Mutating a nanobody against a heavy metal-binding domain protein

The target was a heavy metal-binding domain-containing protein from Limosilactobacillus, possibly a single domain of it: MEAVDEITLTTTEKIPENDYRIIGLVFGTATGEEKASAHEQAIKVLRDKAKRVGADVVVAMRFESTSSIVTAYGTAVKIVK

The starting binder was a nanobody of 120 residues: QVQLVESGGGLVQAGGSLRLSCAASGSNLSNYAFGWYRQAPGKQRELVAAIMTSGSTIYGDFVKGRFTISRGNAKNTVYLQMNSLSVEDTAVYYCAAVRDSDDDVQEFYWGQGTQVTVSS

Structure prediction before any mutation:
């Protein structure tokens, strides 16, 4: 059974039933001719960056893209308990 | 390390404009992405805008073209031009810096904030 250590990504600014502490801006960028592969790679980079800073969740996650560059970004947060 | 000092906040009437400045000091500032966050009373701090090391910009959904982030020619000052302000924009605005790096070192810096108050 895979561990539940993957960083949660959400497009919303709220996490139901939880308070959180803001860590900061995180982003992942990928390039490539195939947009679908670039989105997946950008998310992978974003998750890795968020994990390195000890985040539990990335809130307000979005993509920004050009014809050959995709950036996934959001705000890394830590759940407060 | 990096120090950030915001200025330009104040009281403005709805529909008005303000220009916030963030003076950055430190070494290797070209390796940092910069952004503006805001926090209204009782709410979570939220991203307003960011400018990447590449010069690419991003904006929070609520901005909807009203604000513009930019970086000065000397690269040590980051600006937020805020137009068409409404009472919902009332908040403390914070400058933030994050090192754009692939190594294990992550550096986050925050200014002390500047108050923006929009009156109706």
């Amino acid at each position: 059974m895979e561990a539940v250590d993957e960083i949660t990504l959400t497009t919303t600014e709220k996490i139901p039933e939880n308070d959180y502490r803001i860590i900061g801006l995180v982003f992942g960028t990928a390039t490539g001719e195939e947009k679908a592969s670039a989105h997946e790679q950008a998310i992978k980079v974003l998750r890795d960056k968020a994990k390195r800073v000890g985040a539990d969740v990335v809130v307000a996650m979005r993509f920004e893209s050009t014809s050959s560059i995709v950036t996934a970004y959001g705000t890394a947060v830590k759940i407060v308990k | 390390q990096v120090q950030l000092v915001e200025s330009g906040g104040g009281l403005v009437q709805a529909g008005g404009s303000l220009r916030l400045s963030c003076a950055a000091s430190g070494s290797n500032l070209s390796n940092y992405a910069f952004g503006w966050y805001r926090q209204a009373p009782g709410k979570q701090r939220e991203l307003v805008a960011a400018i990447m090391t590449s010069g690419s910009t991003i904006y929070g959904d609520f901005v909807k073209g009203r604000f513009t982030i930019s970086r000065g020619n000397a690269k040590n000052t980051v600006y937020l031009q805020m137009n068409s302000l409404s009472v919902e924009d009332t908040a403390v605005y914070y400058c933030a810096a994050v090192r754009d790096s692939d190594d294990d070192v992550q550096e986050f810096y925050w200014g002390q904030g500047t108050q923006v108050t929009v009156s109706s």

Every structure and binding effect here came from computation, not experiment. Numbering runs sequentially along each chain and follows no antibody scheme.

The site lay mostly on the target's strands, where Ile22, Ile23, Gly24, Leu25, Phe27 and Tyr73 offered a largely hydrophobic surface. Lys49, Arg52 and Val53 adjoined it from a helical stretch. The nanobody covered the strands with both framework and CDR residues, and its CDR3 loop reached the helix. Each round mutated the template, meaning the best design so far.

Round 1 tried M52F/V98I, and the binder was probably no different in strength from the template. In CDR2, Phe52 kept methionine's contact with target Phe27 and added Thr71. In CDR3, Ile98 settled against target Leu25 and Phe27, which valine had only grazed. The extra contact brought no evident gain, so the starting design remained the template.

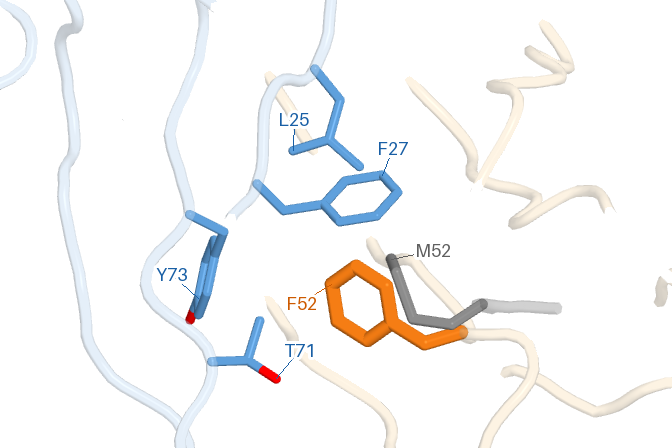
M52F near target Leu25, Phe27, Thr71 and Tyr73, with the old side chain gray, the new one orange and target residues blue. Here and below, any dashes link polar atoms that lie close in one sampled model; the text follows the consensus of the predictions, so the two can differ.

In round 2, A33M/D103Q likely disfavored complex formation strongly. Binder Ala33 had rested on target Phe27, and binder Asp103 had made a backbone hydrogen bond to target Arg52. Methionine may have been too bulky for alanine's space, but the variant could not be placed reliably enough to tell.

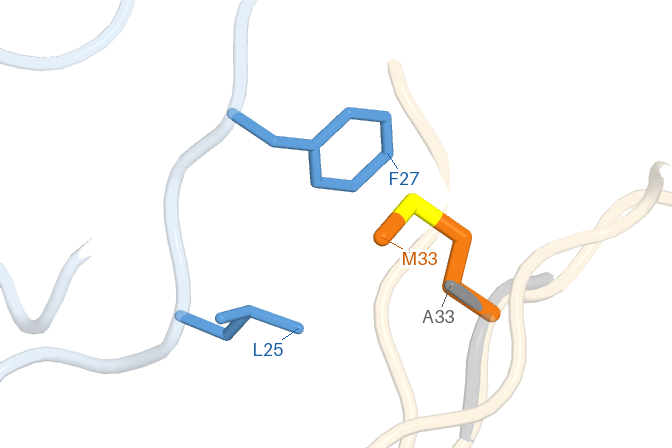
A33M laid onto the earlier design's pose, beside target Leu25 and Phe27.

In round 3, the predicted effect of D100S/D102E on binding was severely detrimental. In the template's CDR3, Asp100 lay against target Phe27 and Asp102 made a backbone hydrogen bond to target Arg52. The variant's position on the target was uncertain, leaving the cause unresolved.

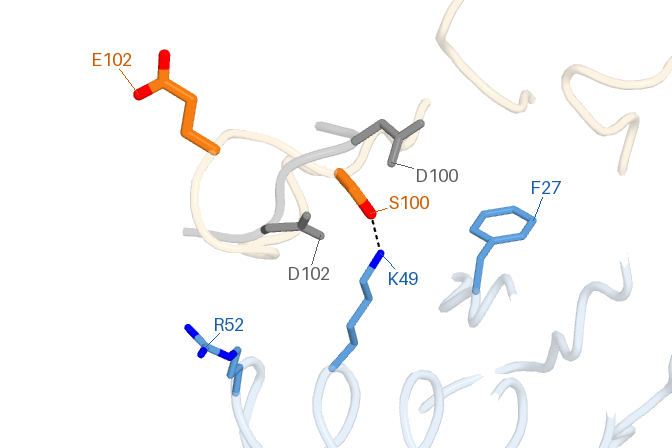
D100S/D102E with target Phe27, Lys49 and Arg52.

Round 4's M52V/I58Y/F108V variant was predicted to perform far worse than the template. Binder Met52 had touched target Phe27, binder Ile58 had met target Glu64 and Tyr73, and binder Phe108 had covered target Ile23, Gly24 and Val53. The smaller valines plausibly gave up hydrophobic contact, though no dependable arrangement emerged to confirm it.

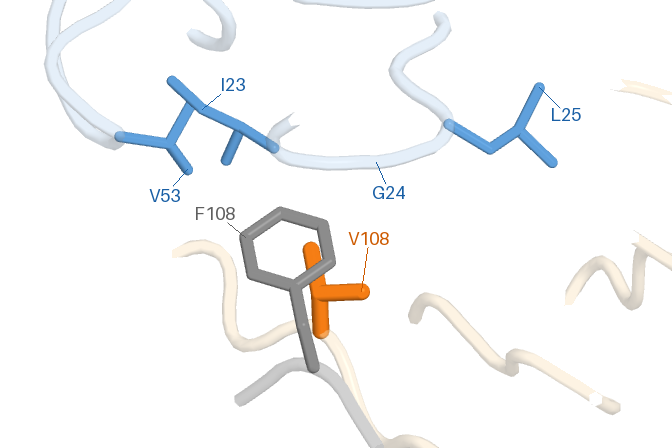
F108V with target Ile23, Gly24, Leu25 and Val53.

Round 5 brought M52P/I58M, and the computed affinity was far higher than the template's. Binder Pro52 still lay against target Phe27, while binder Met58 kept target Glu64 and Tyr73 and also reached Phe27 and Thr71. Flexible methionine may have fitted this aromatic surface better than branched isoleucine, and proline may have steadied CDR2, but their shares could not be separated.

CDR3 also adjusted. Its Asp104 formed a salt bridge with target Arg52 as Asp103 lost its backbone bond there, and its Gln106 bonded to the backbone of target Lys49. This variant became the template.

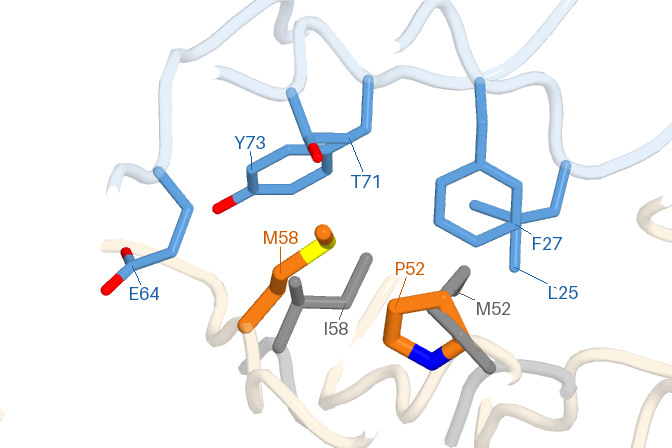
M52P/I58M with target Phe27, Glu64, Thr71 and Tyr73.

Carrying S101Y/F108L in round 6, the nanobody was probably a much weaker binder than the template. Binder Tyr101 only brushed target Lys49, as serine had. Binder Phe108 had spanned target Ile23, Gly24, Val26 and Val53, whereas leucine held only Val53, and binder Gln106 lost its hydrogen bond. Because glycine has no side chain, the surface around target Gly24 may suit a flat ring better than a branched chain.

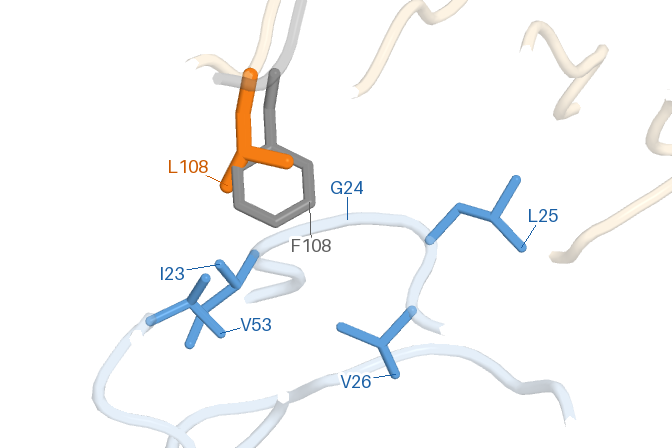
F108L with target Ile23, Gly24, Val26 and Val53.

In round 7, D100E/S101F/D104Y likely disfavored complex formation. Binder Glu100 gained a backbone hydrogen bond to target Lys49, but binder Gln106 lost its own bond to that residue, and Phe101 found no lasting partner. Binder Tyr104 gave up aspartate's salt bridge with target Arg52. Trading a charge pair for largely idle rings may have been a poor exchange beside this positively charged helix.

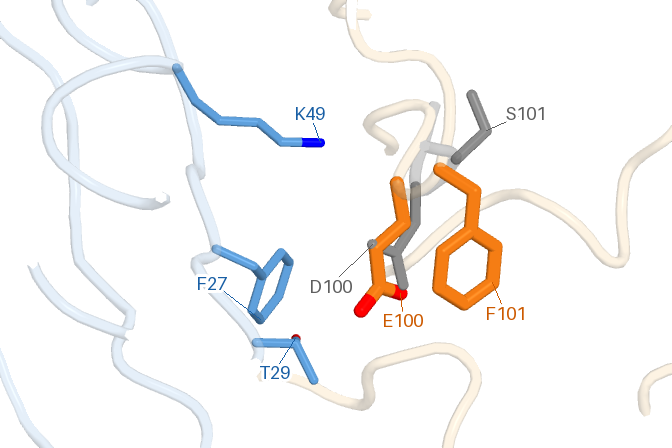
D100E/S101F with target Phe27, Thr29 and Lys49.

In round 8, the modelled effect of V105P/F108Y on binding was favorable. Binder Tyr108 kept a ring over target Ile23, Gly24 and Val53, leaned on Leu25 in place of Val26, and hydrogen-bonded to the Leu25 backbone. Tyrosine can cover a hydrophobic patch while its hydroxyl satisfies an exposed backbone group, which may explain the gain.

Binder residue 105 had no stable contact before or after, though proline could have helped by shaping the loop. Binder Asp102 gained a salt bridge with target Lys49 and a backbone bond to Arg52, while binder Asp104 lost its salt bridge. Both mutations entered the template.

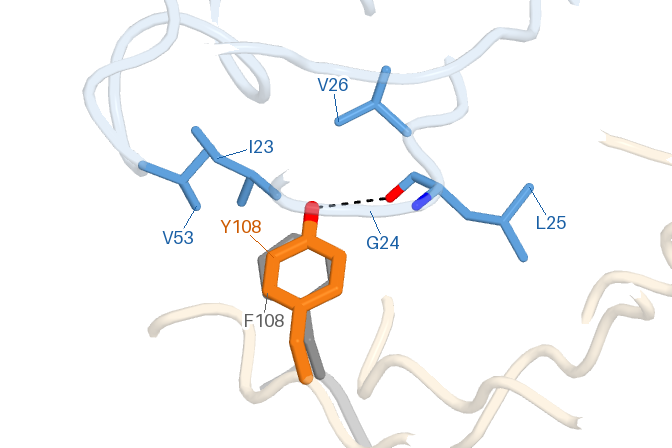
F108Y with target Ile23, Gly24, Leu25, Val26 and Val53.

Round 9's F34Y/Y108L variant was predicted to perform far worse than the template. Binder residue 34 merely skimmed target Leu25 in either form. Binder Leu108 retained target Ile23 and Val53 but lost Gly24, Leu25 and the backbone hydrogen bond, and binder Met58 slipped off target Phe27. New contacts from the binder's Val98 and Trp110 apparently could not compensate.

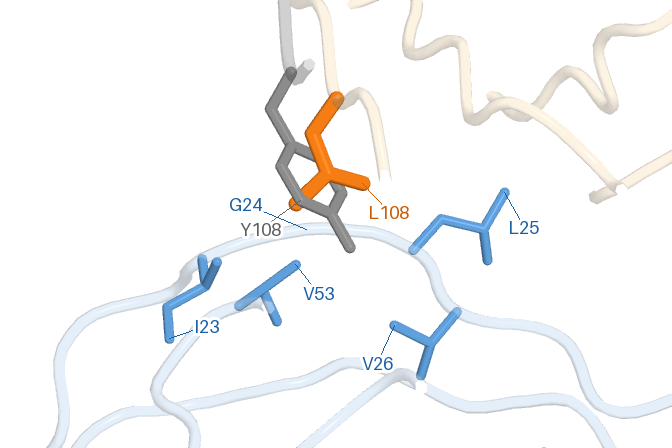
Y108L with target Ile23, Gly24, Leu25 and Val53.

With P52Q/V98E/Y108M in round 10, the expected affinity was far lower than the template's. Binder Gln52 stayed on target Phe27 and added a hydrogen bond to Thr29. Binder Met108 kept much of tyrosine's packing but lost its hold on target Leu25, while binder Glu98 put a charge near target Leu25 and Phe27 without forming a salt bridge. Either change could have been costly.

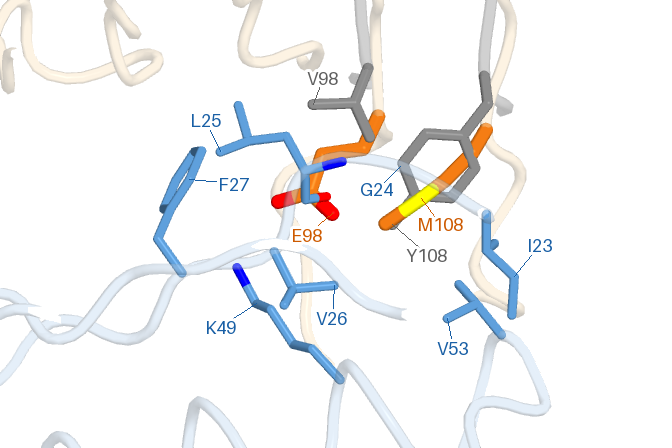
V98E/Y108M with target Gly24, Leu25, Phe27, Lys49 and Val53.

In round 11, V98F/D100E/D104E likely favored complex formation. Binder Phe98 pressed against target Leu25 and Phe27, which valine had scarcely reached. Binder Glu100 lost aspartate's salt bridge with target Lys49, and binder Glu104 remained at the fringe of target Arg52. Elsewhere, binder Tyr37 bonded to the backbone of target Leu25, binder Tyr59 made a backbone bond to target Arg62, and binder Pro105 came to rest on target Arg52.

Filling hydrophobic space with a ring is a plausible explanation, but Phe98 was not tested alone, and isoleucine had reached the same residues in round 1 without evident benefit. All three mutations were carried forward.

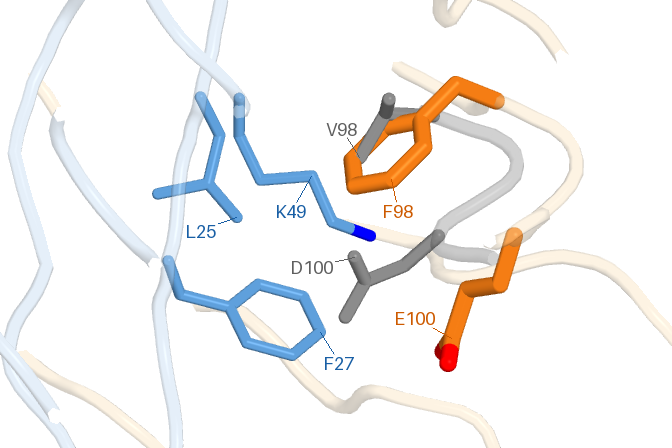
V98F/D100E with target Leu25, Phe27 and Lys49.

Carrying F98Y/Y108L in round 12, the binder was probably far weaker than the template. Its Tyr98 lay on target Gly24 and Leu25, leaving Phe27, and its Leu108 met only target Ile22 and Ile23. Binder positions 37 and 108 both lost their bonds to the target's Leu25 backbone, suggesting a poorer fit along the strand.

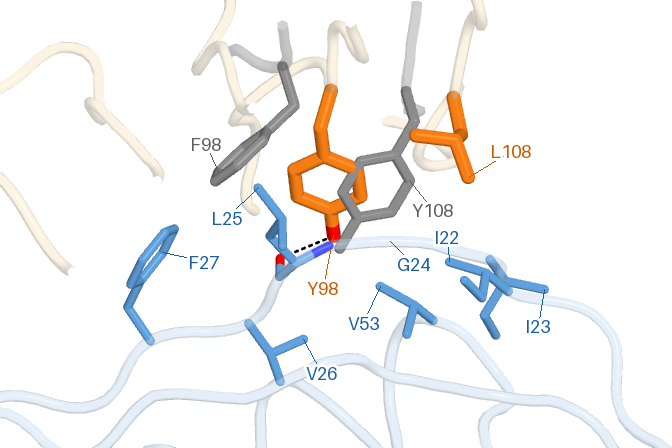
F98Y/Y108L with target Ile22, Ile23, Gly24, Leu25 and Phe27.

In round 13, the predicted effect of D102G/D103P on binding was detrimental. Binder Gly102 preserved the backbone hydrogen bond to target Arg52, and binder Pro103 also bonded there, so the contacts did not explain the decline. Removing negative charge near the helix, or altering the loop's flexibility, may have mattered.

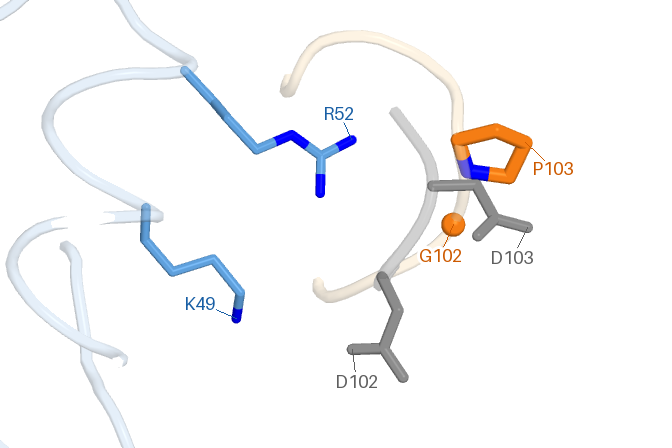
D102G/D103P with target Lys49 and Arg52.

Round 14's F98V/Y108V variant performed far worse than the template in the prediction. Binder Val98 kept target Phe27 but let go of Leu25, and binder Val108 retained only target Gly24, with no hydrogen bond. The binder's Ala33 and Ala50 gained contact with the strand, but such small side chains were presumably no substitute for the rings.

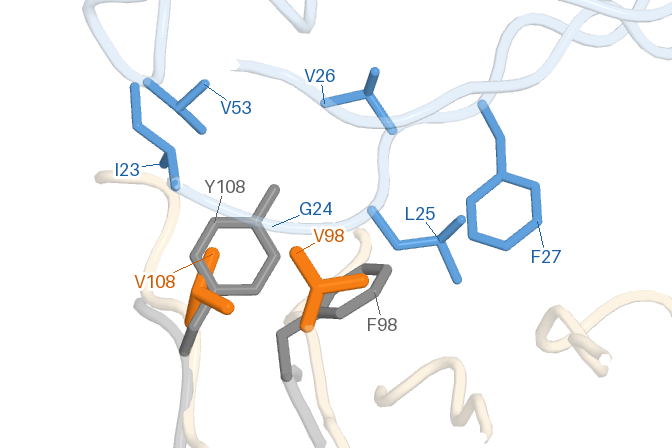
F98V/Y108V with target Gly24, Leu25, Phe27 and Val53.

For D102W/P105E in round 15, the computed affinity was lower than the template's. Binder Trp102 kept the backbone bond to target Arg52 and spread over Lys49, Arg52 and Val53, while binder Glu105 lost proline's contact with target Arg52. Losing proline's packing and rigidity, or aspartate's charge, may have outweighed the larger footprint.

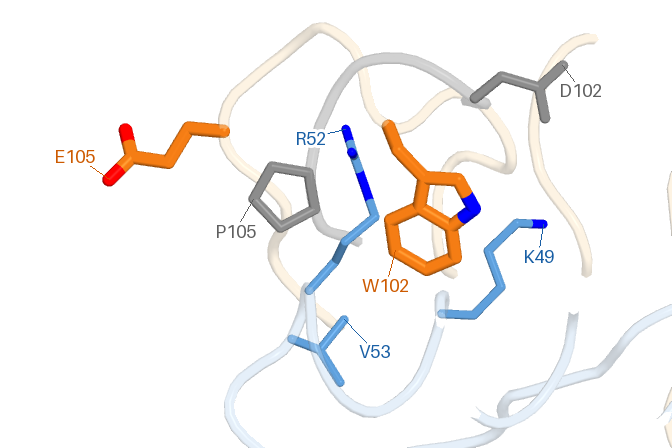
D102W/P105E with target Lys49, Arg52 and Val53, the old binder laid onto the new pose.

In round 16, F98V/D103S/Y108W likely disfavored complex formation by a wide margin. Binder Trp108 still hydrogen-bonded to the backbone of target Leu25, although it no longer packed against that residue. Binder Val98 hardly reached target Leu25 and Phe27, and binder Ser103 had no regular partner. The hydrogen bond alone was apparently not enough once the surrounding packing loosened.

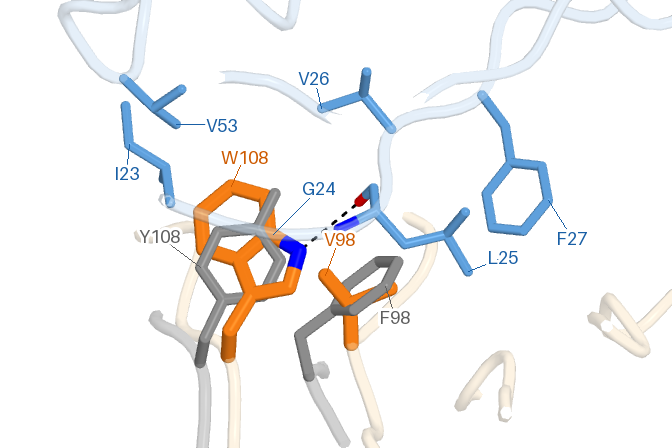
F98V/Y108W with target Gly24, Leu25, Phe27 and Val53.

In round 17, the modelled effect of P52L/Y108W on binding was strongly detrimental. Binder Leu52 stayed against target Phe27. Binder Trp108 covered target Ile23, Gly24 and Val53 but lost both packing and bonding at Leu25. As in round 16, the binder's Tyr59 and Pro105 lost contacts with target Arg62 and Arg52, hinting that the larger ring disturbed the wider fit.

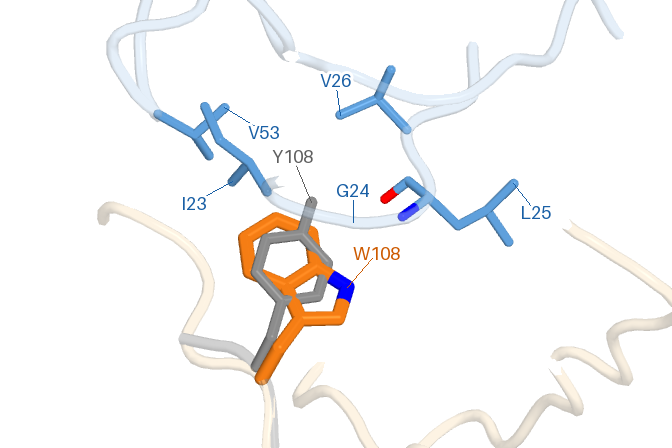
Y108W with target Ile23, Gly24, Leu25 and Val53.

Round 18's F98V/P105V/Y108F variant, which restored three starting residues, was predicted to perform far worse than the template. Binder Val98 lost target Phe27, and binder Val105 left target Arg52. Binder Phe108 still covered target Ile23, Gly24 and Val53, but neither it nor binder Tyr37 bonded to the target's Leu25 backbone. This supported the three replaced residues as a group, without ranking them.

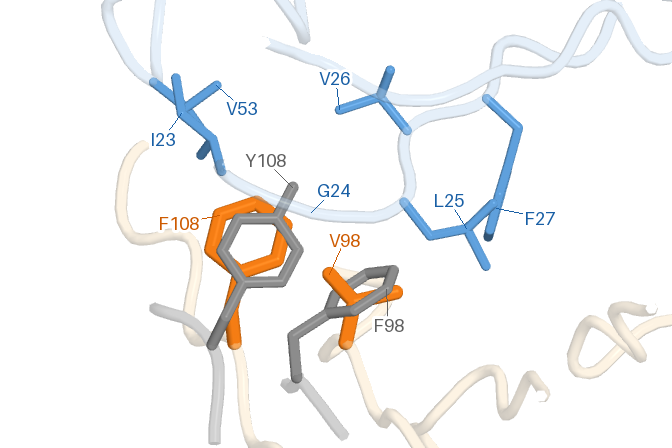
F98V/Y108F with target Gly24, Leu25, Phe27 and Val53.

With F98A/P105A in round 19, the expected affinity was far lower than the template's. Binder Ala98 lost target Phe27 and only grazed Leu25, binder Ala105 lost target Arg52, and binder Tyr37 again lost its backbone bond. The binder still had Tyr108, so that residue apparently needed support from position 98, position 105 or both.

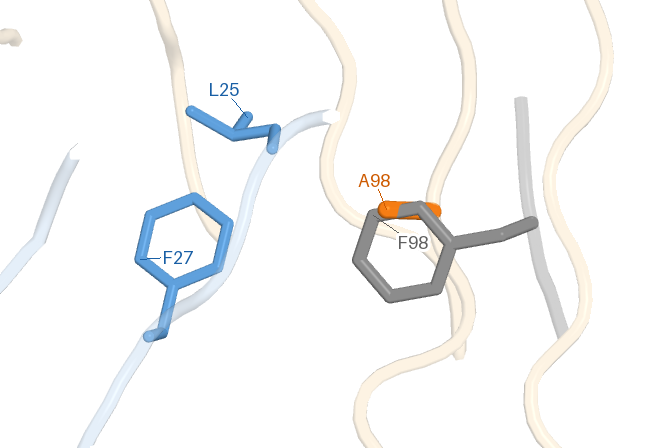
F98A with target Leu25 and Phe27.

The best design overall came from round 11 and carried M52P/I58M/V98F/D100E/D104E/V105P/F108Y. Its interface was modelled with confidence, and it was predicted to bind far better than the start. Its sequence was: QVQLVESGGGLVQAGGSLRLSCAASGSNLSNYAFGWYRQAPGKQRELVAAIPTSGSTMYGDFVKGRFTISRGNAKNTVYLQMNSLSVEDTAVYYCAAFRESDDEPQEYYWGQGTQVTVSS

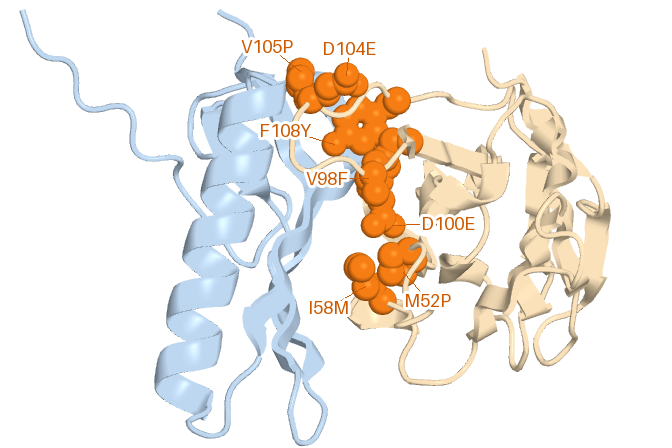
The whole final complex, with the target pale blue, the binder pale orange and side chains that differ from the start as orange spheres.

Against this target, the predictions favor a binder that covers the hydrophobic strand from Ile22 to Phe27 and hydrogen-bonds to its backbone at Leu25. In CDR3, they favor tyrosine at 108, which did both jobs, with phenylalanine at 98 over target Leu25 and Phe27 and proline at 105 against target Arg52. In CDR2, they favor Pro52 together with Met58, a compact ring and a flexible hydrophobic chain, beside target Phe27 and Tyr73. The unmutated framework supplied further support: Tyr37 bonded to target Leu25 and Thr75, Leu47 lay on target Leu25 and Tyr73, Asp61 paired with target Arg62, and Trp110 covered target Ile22.

The predictions argue against aliphatic side chains or tryptophan at binder position 108, small or charged ones at 98, and stripping acidic residues from the CDR3 stretch facing target Lys49 and Arg52. Variants with bulky aromatics at binder positions 101, 102 or 104 also fared poorly. Since every round changed several residues, these preferences are best supported as combinations.